# Redesigning a Minibinder Against an Enterobacterales Relaxase

The target is a relaxase from Enterobacterales, possibly one domain of the full protein. Relaxases nick DNA and help transfer it during conjugation. The binder is a minibinder of 69 residues.

Target sequence: MLIRVKGYNDGGKEYLEEGKKNGRDLTREELDDRVILYGDLDLTQMIYRQIPDKGQERYVSFTLSFREEYVANETLLAITQEFKDFLMYAYEEEEYNFYAEAHIPKIKFLPDQKTGKMIERKPHIHILVPRKICYPAGK

Starting design: QEITKEGNVYTINWRGIQVYLEIDDKNDILVRLYQLVAKIKEKDLTEEQKEELKQLHKEELEELLGFNQ

In silico complex, binder last:
């Protein structure tokens, strides 16, 4: 499994739900089954959009790319929970927002746009963490 | 939970899954966060030592995520 980390200003929900800016002529629905592992994507977008837009990164995305063709949903859940627990260890759950979903390939093979060589698509976990400290519920 | 370094990649074994992180500034922080949590869970630490390590974890995470910006 490969982990990549990248910050973004906006567009996370559109990428995950619709596949906007995925670099292919296919929609998210055509490419993948989406499995929610933790949280609420609408809430996550609302939180990072509360950060005043100065052109800066407003959330961080973690992509966990599996080498395996199949990963059980229970394993995906367990890895996501372990990742959240170590990443956010020093924070209470109410102090941050964390969203995770898995993309399970519907289309197993597609050509690489650069080489034309067939690539086998594998499961991914996408995690979004807004760059904002949240305070307790009741607000 | 053993961390090894081979070429330009960290390798971690997570629940029997090999995890690879390319060596860069953000992934270096992730490796340090993982190591801090592992150390905090050691049996022989005082509460003061655990709190110091927890504060270091907060500082490293703020470098990665930039909370309150």
């Amino acid at each position: 499994m490969l982990i990549r980390v990248k910050g973004y200003n906006d567009g996370g929900k559109e990428y995950l739900e619709e596949g906007k800016k995925n670099g292919r002529d296919l929609t998210r629905e055509e490419l993948d089954d989406r499995v929610i592992l933790y949280g609420d994507l609408d809430l996550t977008q609302m939180i990072y959009r509360q950060i005043p837009d100065k052109g800066q990164e407003r959330y961080v995305s973690f992509t966990l790319s599996f080498r395996e063709e199949y990963v059980a949903n229970e394993t995906l859940l367990a890895i996501t929970q372990e990742f959240k627990d170590f990443l956010m260890y020093a924070y209470e759950e109410e102090e941050y927002n964390f969203y995770a979903e898995a993309h399970i390939p519907k289309i197993k093979f597609l050509p690489d746009q650069k080489t034309g060589k067939m690539i086998e698509r594998k499961p991914h976990i996408h995690i979004l963490v807004p760059r904002k400290i949240c305070y307790p519920a009741g607000k | 939970q053993e961390i090894t370094k081979e070429g330009n990649v960290y390798t971690i074994n997570w629940r029997g899954i090999q995890v690879y992180l390319e060596i860069d500034d953000k992934n270096d922080i992730l490796v340090r966060l993982y190591q801090l949590v592992a150390k905090i869970k050691e049996k022989d630490l005082t509460e003061e030592q655990k709190e110091e390590l927890k504060q270091l974890h907060k500082e490293e995470l703020e470098e990665l995520l930039g909370f309150n910006q």

Every structure and every outcome in these notes was computed, and none was measured at the bench.

## The site

In the starting model, the binder's strand 3 (around residues 17 to 22) paired with the target's first strand through backbone hydrogen bonds to Met1 and Ile3 of the target. Binder helix 1 supplied Leu30, Leu33, Tyr34 and Val37, all packed against the target's Phe86. Helix 2 and the tail after it covered the target's Met88, Tyr89, Ala90 and Tyr91, then reached Val60, Phe62 and the stretch from Arg131 to Ile133. The site was therefore mostly greasy and aromatic, with charges at its edges: Arg4, Glu82 and Arg131 of the target.

Each mutant was compared with the parent, the best design up to that point.

## Isoleucine 17 to valine, leucine 21 to isoleucine

Both edits sat in strand 3. Ile17 had packed on the target's Ile79, and Leu21 on its Ile3. Together, these edits within the binding region were predicted to disfavor binding, and the parent was kept. Val17 still reached the target's Ile79 and added Phe66, while Ile21 kept its contact. Binder Trp14 lost its packing on the target's Glu82. Valine's smaller side chain may have filled the site less well.

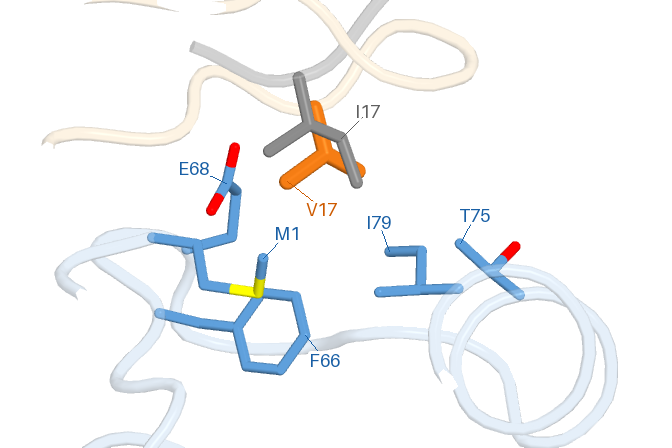
Isoleucine 17 to valine, old side chain gray and new one orange, with the target's Met1, Phe66, Glu68, Thr75 and Ile79 in blue. Dashes in these pictures mark polar contacts in a single prediction; the text goes by what most predictions agree on, which may be fewer bonds.

## Arginine 15 to glutamine, leucine 30 to serine, glycine 66 to glutamate, phenylalanine 67 to tyrosine

Arg15 had lain against the target's Glu82, and Leu30 against Val5, Phe62 and Phe86. Gly66 only grazed the target's Arg131, while Phe67 covered Met88, Tyr91 and Arg131 to Ile133. The predicted affinity conferred by the four edits trailed that of the parent by a wide margin, so none was adopted. The model could not place this mutant reliably, so its contacts cannot be read. Serine's small polar side chain in place of Leu30 is one plausible culprit among four.

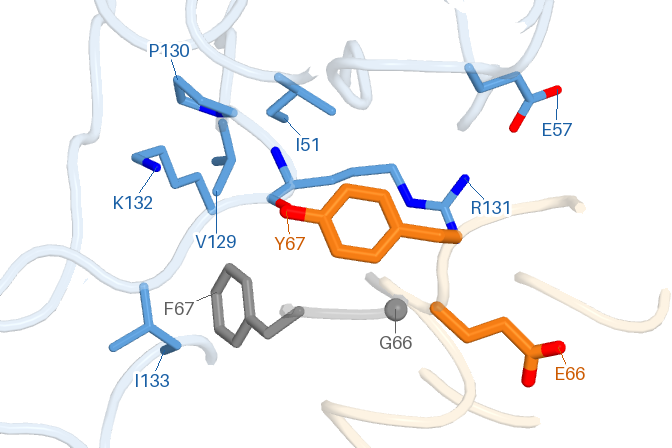
Glycine 66 to glutamate and phenylalanine 67 to tyrosine, laid onto the earlier design's pose, near the target's Glu57, Val129, Arg131, Lys132 and Ile133.

## Isoleucine 17 to tyrosine, leucine 64 to phenylalanine

Ile17 had packed on the target's Ile79, and Leu64, in helix 2, on its Phe62. In silico, the double mutant's affinity declined relative to the parent, which stayed in place. Yet contacts increased: Tyr17 touched the target's Phe66, Glu68, Thr75 and Ile79, and Phe64 added Val5. The contact list does not explain the loss. It does show that more contacts need not mean a better prediction.

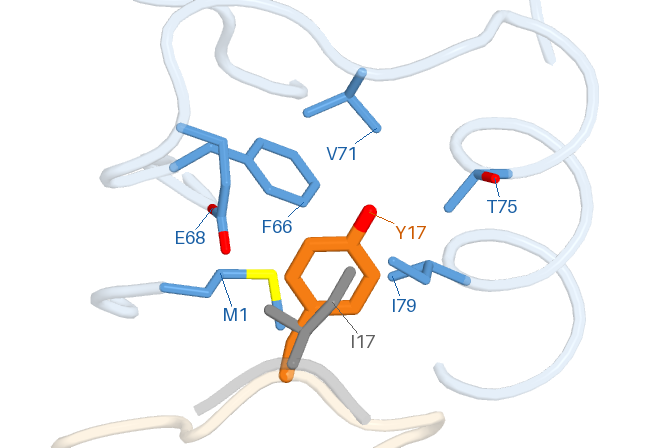
Isoleucine 17 to tyrosine, with the target's Met1, Phe66, Glu68, Thr75 and Ile79.

## Asparagine 27 to isoleucine, leucine 56 to glutamate, histidine 57 to phenylalanine, lysine 58 to arginine

Asn27, in helix 1, had grazed the target's Ile3 and Val5. In helix 2, Leu56 touched nothing steadily, His57 hydrogen-bonded to the backbone of the target's Phe86 and packed on Tyr89 and Ala90, and Lys58 lay on Ala90 and Tyr91. The quadruple mutant was predicted to be a stronger binder than the parent, and all four edits were carried forward. Ile27 now packed on the target's Val5, Phe57 on Leu87, Tyr89 and Ala90, and Arg58 gained a hydrogen bond to the backbone of Ala90. Greasier side chains facing a greasy surface probably helped, but the four edits cannot be separated.

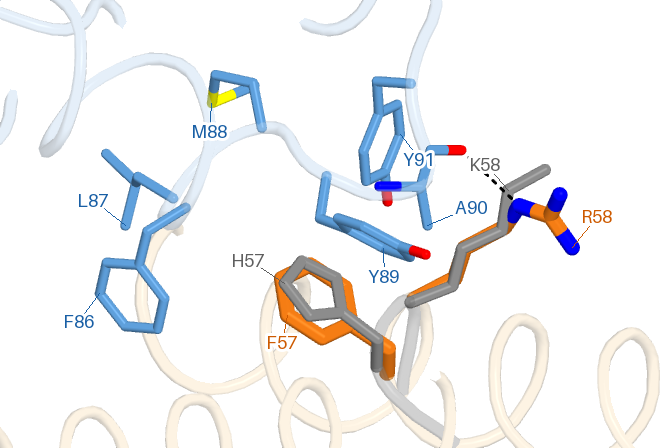
Histidine 57 to phenylalanine and lysine 58 to arginine, with the target's Phe86, Leu87, Tyr89, Ala90 and Tyr91.

## Tyrosine 20 to methionine, arginine 58 to asparagine

Tyr20 had made backbone hydrogen bonds with the target's Met1 and Ile3. Arg58 held Ala90 and Tyr91. With both edits applied, contact with the target was expected to weaken greatly, and the parent stood. The strand's backbone bonds survived, but Asn58 merely brushed the target's Ala90. Asparagine is much shorter than arginine, which may account for part of the drop.

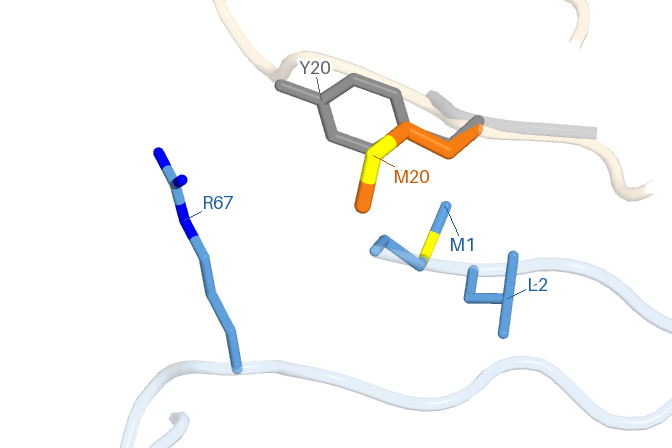
Tyrosine 20 to methionine, with the target's Met1, Leu2 and Arg67.

## Valine 19 to isoleucine, tyrosine 20 to serine, leucine 21 to phenylalanine, leucine 61 to isoleucine

Val19 had packed on the target's Met1 and Ile3, and Leu21 on Ile3. Tyr20 was tied to both through its backbone, and Leu61, in helix 2, covered Leu87, Met88 and Tyr91. With these four edits in place, the binder was predicted to bind far worse, and they were dropped. Nearly every contact persisted, apart from the one between residue 61 and the target's Met88. The contacts account for little of so large a fall.

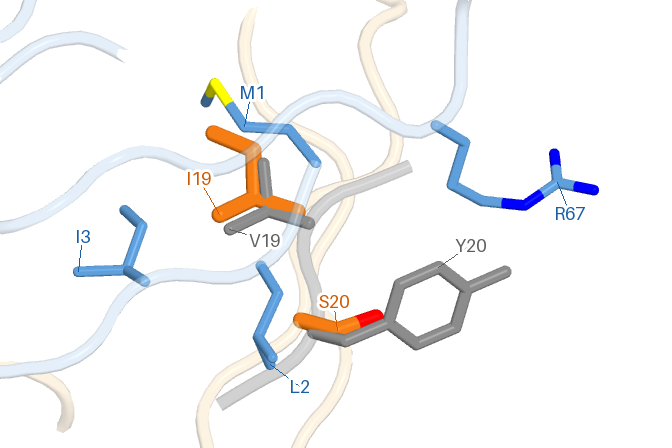
Valine 19 to isoleucine and tyrosine 20 to serine, with the target's Met1, Leu2, Ile3 and Arg67.

## Isoleucine 17 to proline, tyrosine 20 to phenylalanine

Ile17 had packed on the target's Ile79, and Tyr20 kept its two backbone bonds. This pair of edits within the binding region was predicted to disfavor binding, leaving the parent unchanged. Pro17 lost all steady contact with the target. Phe20 kept the backbone bonds and gained packing on the target's Arg67. The lost packing at position 17 is the likelier reason.

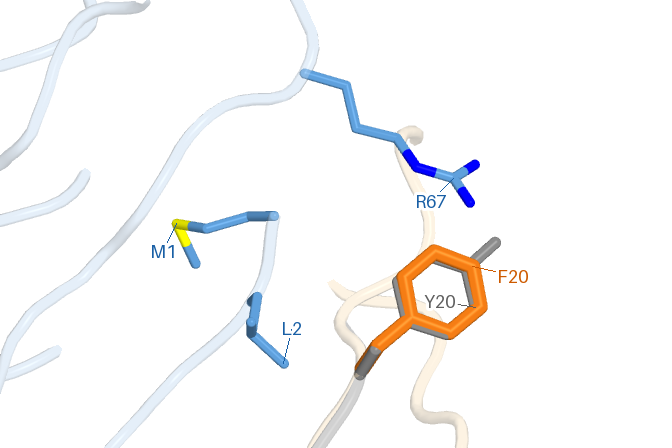
Tyrosine 20 to phenylalanine, with the target's Met1, Leu2 and Arg67.

## Glutamate 22 to alanine, phenylalanine 67 to tyrosine

Glu22 had formed a salt bridge with the target's Arg4, and Phe67 packed on Tyr91, Arg131, Lys132 and Ile133. The predicted affinity conferred by the two edits trailed that of the parent, which was retained. Ala22 could form no salt bridge and only skimmed the target's Leu2 and Ile3. Tyr67 kept Arg131 alone. Losing both the charge pair and the aromatic packing fits the result, though the shares are unknown.

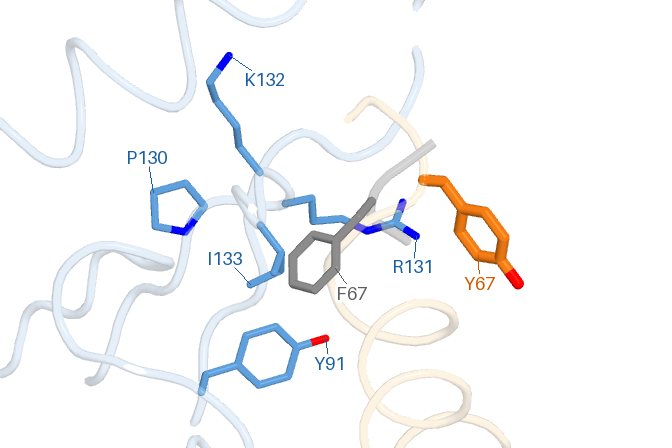
Phenylalanine 67 to tyrosine, with the target's Tyr91, Arg131, Lys132 and Ile133.

## Valine 19 to leucine, glycine 66 to asparagine

Val19 had packed on the target's Met1 and Ile3, while Gly66 lay at the edge of Arg131. In silico, the double mutant's affinity declined sharply relative to the parent, and neither edit was kept. Leu19 and Asn66 touched the same target residues as before, so the contacts offer no explanation.

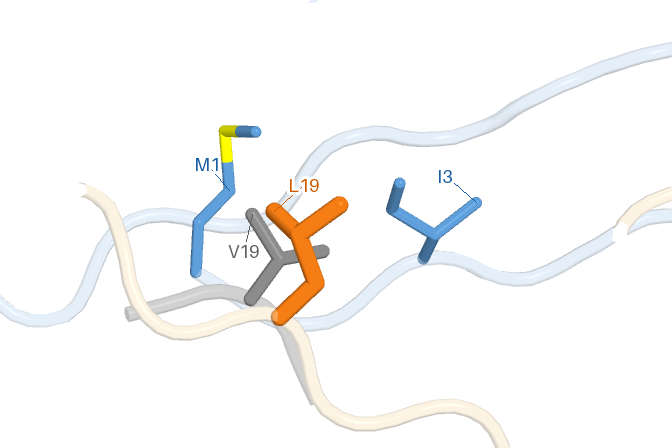
Valine 19 to leucine, with the target's Met1 and Ile3.

## Arginine 15 to tyrosine, glutamine 18 to glutamate, leucine 21 to aspartate, leucine 30 to valine

Arg15 had formed a salt bridge with the target's Glu82. Gln18 bonded to Met1 through its backbone, Leu21 packed on Ile3, and Leu30 packed on Phe86. The quadruple mutant was predicted to be a far weaker binder than the parent, so the parent remained. Glu18 did gain a salt bridge with the target's Arg67, but Tyr15 lost the one with Glu82, and Asp21 barely met Ile3. Putting a charge where leucine had packed was probably costly.

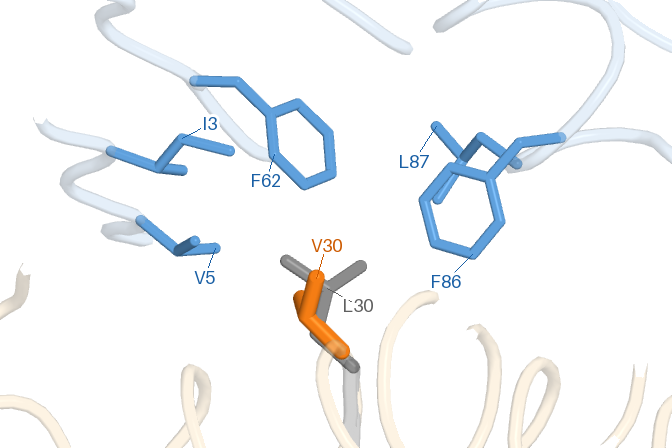
Leucine 30 to valine, with the target's Ile3, Val5, Phe62, Phe86 and Leu87.

## Arginine 58 to methionine, leucine 64 to isoleucine

Arg58 had packed on the target's Ala90 and Tyr91 and hydrogen-bonded to the backbone of Ala90. Leu64 packed on Phe62. With both edits applied, contact with the target was expected to weaken, and the parent held. Met58 kept the packing but lost the hydrogen bond, which its side chain could not replace. Ile64 moved from the target's Phe62 to Val60.

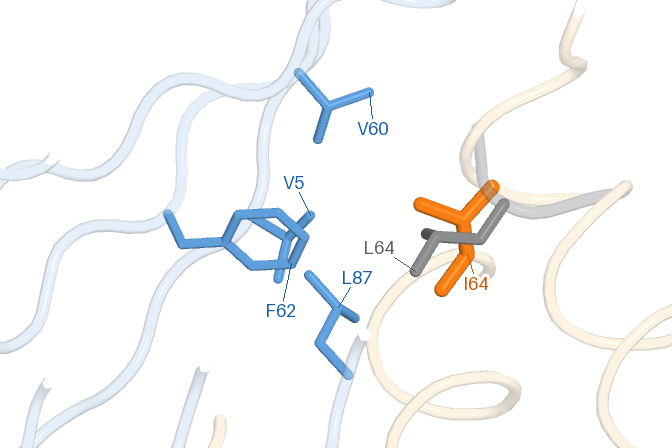
Leucine 64 to isoleucine, with the target's Val5, Val60, Phe62 and Leu87.

## Tryptophan 14 to phenylalanine, tyrosine 20 to phenylalanine, leucine 21 to isoleucine, phenylalanine 67 to histidine

Trp14 had packed on the target's Glu82, Leu21 on Ile3, and Phe67 on Tyr91 and Arg131 to Ile133, while Tyr20 held its backbone bonds. With these edits in place, the binder was predicted to bind far worse, and the parent survived. The model again gave no trustworthy placement, so no new contacts can be described. Histidine's greater polarity at position 67 may have contributed.

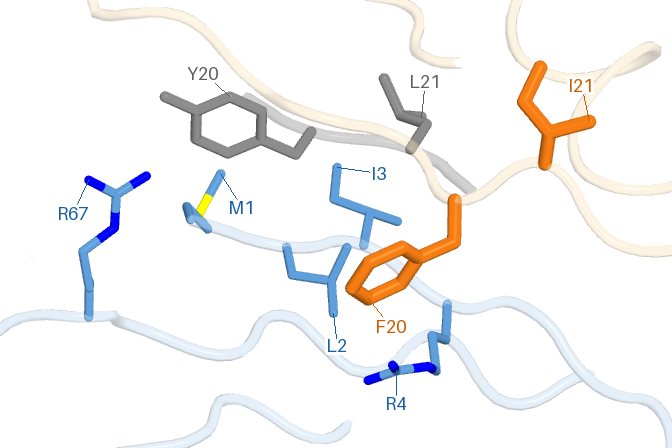
Tyrosine 20 to phenylalanine and leucine 21 to isoleucine, laid onto the earlier design's pose, near the target's Met1, Leu2, Ile3, Arg4 and Arg67.

## Valine 37 to leucine, glutamate 62 to aspartate

Val37, in helix 1, had packed on the target's Phe86 and Tyr89. Glu62, in helix 2, had no steady partner. These edits within the binding region were predicted to favor binding, and the double mutant became the parent. Leu37 touched the same two aromatic residues, Asp62 grazed the target's Arg131, and binder Phe57 now also reached Phe86. Leucine's larger greasy side chain may suit that aromatic pair better.

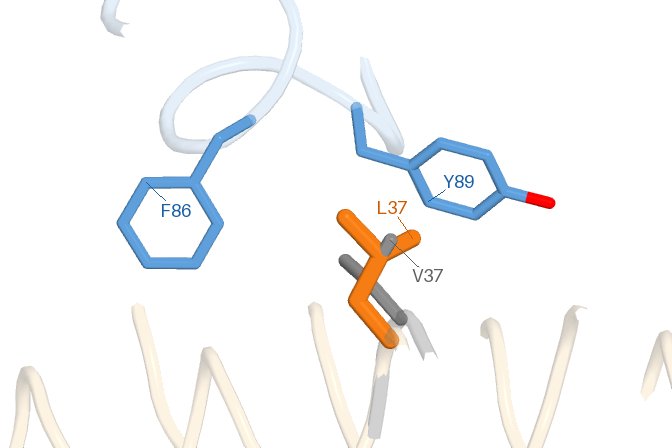
Valine 37 to leucine, with the target's Phe86 and Tyr89.

## Glutamate 22 to arginine, leucine 64 to tryptophan

In this parent, Glu22 only skimmed the target's Leu2 and Ile3. Leu64 packed on Phe62, and its backbone bonded to Arg131. The predicted affinity conferred by the two edits trailed that of the parent by a wide margin, and both were discarded. Arg22 gained nothing, whereas Trp64 added the target's Val5, and binder Phe57 let go of Phe86. A positive charge placed near the target's Arg4 may have been unfavorable.

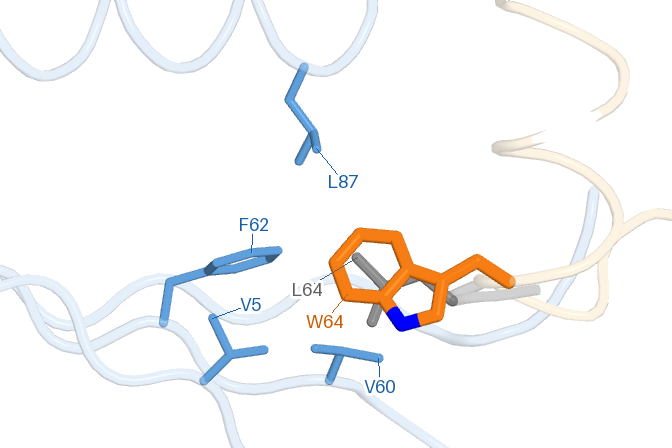
Leucine 64 to tryptophan, with the target's Val5, Val60, Phe62 and Leu87.

## Isoleucine 3 to valine, glutamate 22 to proline

Ile3 of the binder lay in a loop without steady target contact, and Glu22 still only skimmed the target's Leu2 and Ile3. In silico, the double mutant's affinity improved over the parent, and both edits were carried forward. Pro22 packed on the target's Leu2 and Arg4, while Val3 still touched nothing. The new nonpolar packing at position 22 is the likelier source of the gain.

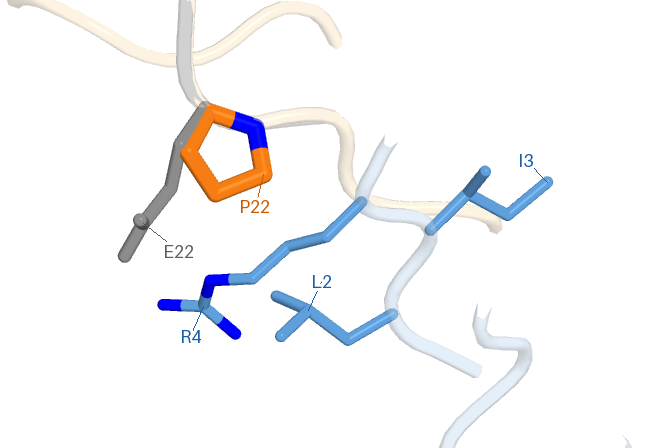
Glutamate 22 to proline, with the target's Leu2, Ile3 and Arg4.

## Valine 19 to isoleucine, leucine 65 to phenylalanine

Val19 had packed on the target's Met1 and Ile3, and Leu65, in helix 2, on Val60, Met88 and Val129. The double mutant was predicted to be a weaker binder than the parent, which stayed. Phe65 gained the target's Phe62 and Leu87 but gave up Met88, and binder Ile17 lost Ile79. Phenylalanine may be too bulky for this spot.

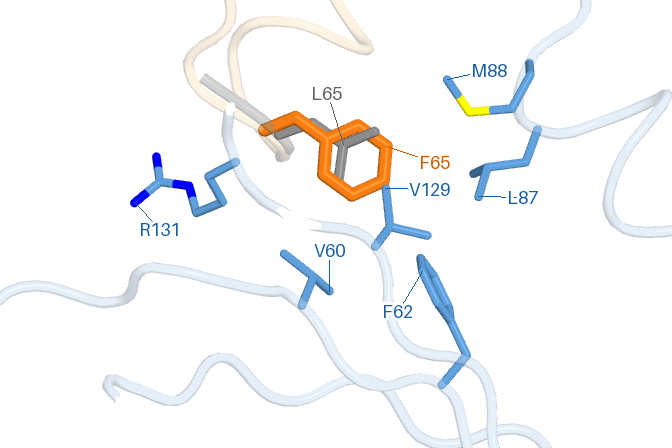
Leucine 65 to phenylalanine, with the target's Val60, Phe62, Leu87, Met88, Val129 and Arg131.

## Isoleucine 40 to leucine, arginine 58 to glutamine, leucine 64 to phenylalanine, phenylalanine 67 to tyrosine

Ile40 had packed on the target's Tyr89, Arg58 on Ala90 and Tyr91, and Leu64 on Phe62. Phe67 covered Met88, Tyr91, Tyr96, Lys132 and Ile133. With all four edits applied, contact with the target was expected to weaken greatly, and none was taken up. Gln58 lost the target's Tyr91, and Tyr67 lost Met88 and Tyr96. Phe64 gained Val5 and Val60. Tyrosine's added polarity may have suited the greasy patch under residue 67 poorly.

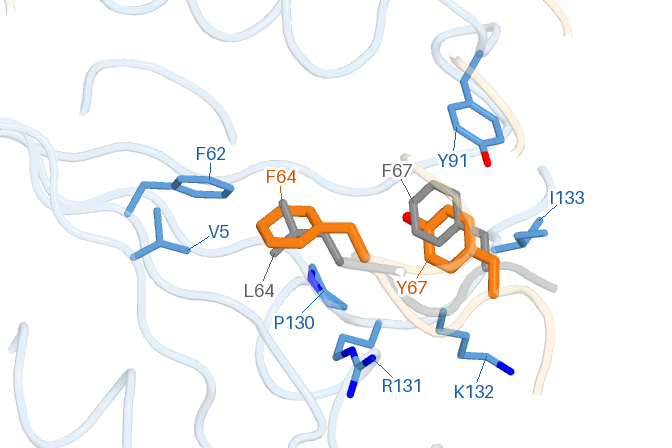
Leucine 64 to phenylalanine and phenylalanine 67 to tyrosine, with the target's Val5, Phe62, Tyr91, Arg131, Lys132 and Ile133.

## Tyrosine 20 to phenylalanine, phenylalanine 57 to histidine

Tyr20 had its usual backbone bonds, and Phe57 packed on the target's Phe86, Leu87, Tyr89 and Ala90. With both edits in place, the binder was predicted to bind worse, so the parent was untouched. His57 hydrogen-bonded to the backbone of the target's Phe86 but packed only on Tyr89. One polar bond probably did not repay the lost greasy packing.

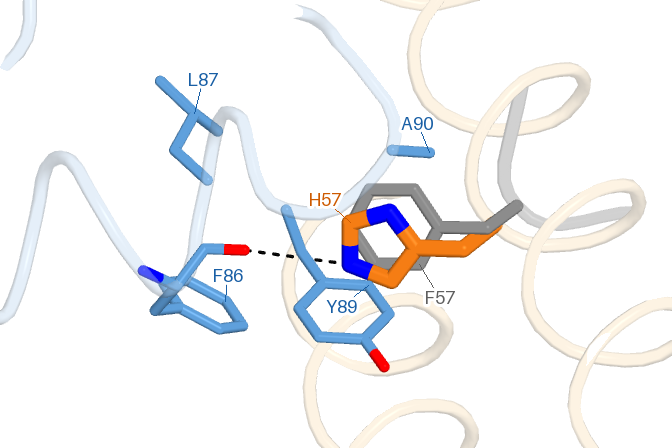
Phenylalanine 57 to histidine, with the target's Phe86, Leu87, Tyr89 and Ala90.

## Arginine 58 to histidine, leucine 65 to glutamine

Arg58 had packed on the target's Ala90 and Tyr91, and Leu65 on Val60, Met88 and Val129. These edits within the binding region were predicted to disfavor binding, and the parent stood. His58 gained a hydrogen bond to the target's Tyr91, and Gln65 one to the backbone of Val129, but Gln65 lost Met88. A polar side chain was probably a poor match for so greasy a pocket.

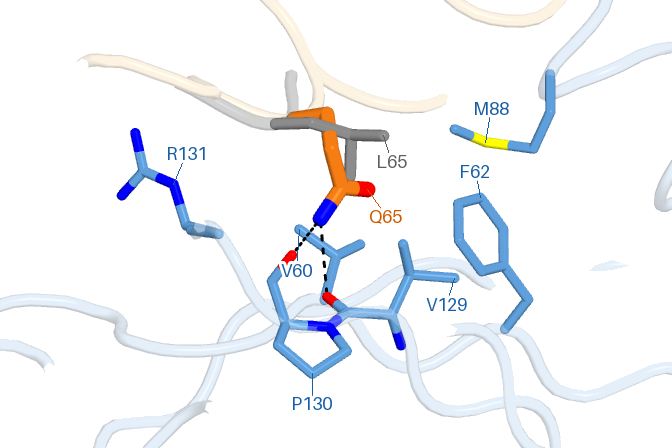
Leucine 65 to glutamine, with the target's Val60, Phe62, Met88, Val129 and Arg131.

## The final design

The best design was the mutant that introduced valine 3 and proline 22, built on the two earlier accepted sets. It was predicted to bind far better than the starting design, with a confidently modelled interface.

Final design: QEVTKEGNVYTINWRGIQVYLPIDDKIDILVRLYQLLAKIKEKDLTEEQKEELKQEFREELDELLGFNQ

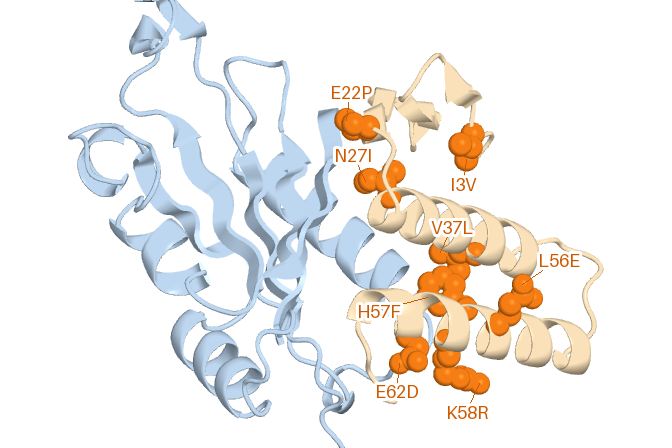
The whole final complex, target pale blue and binder pale orange, with side chains that differ from the start as orange spheres.

## What this target wants from a binder

The predictions favor a strand that pairs with the target's Met1 and Ile3, flanked by nonpolar side chains. Ile17, Val19, Tyr20 and Leu21 of the binder were never replaced successfully, though every attempt was bundled with other edits. Intact backbone bonds were no guarantee of a good outcome. At position 22, proline was favored, while alanine and arginine appeared only in losing sets.

Against the target's Phe86 and Tyr89, the predictions favor leucine at binder positions 30 and 37 and phenylalanine at 57. Arginine suited position 58, beside the target's Ala90 and Tyr91; asparagine, methionine, glutamine and histidine all came in weaker mutants. Leucine held positions 64 and 65, where larger aromatics added contacts without a predicted gain. Phenylalanine held 67, with tyrosine and histidine appearing only in losing sets.

The advice, then, is to keep the center greasy and well fitted, reserve charge for the edges, such as Arg15 facing the target's Glu82, and avoid polar replacements or extra bulk in the core. Because no edit was tested alone, each preference remains provisional.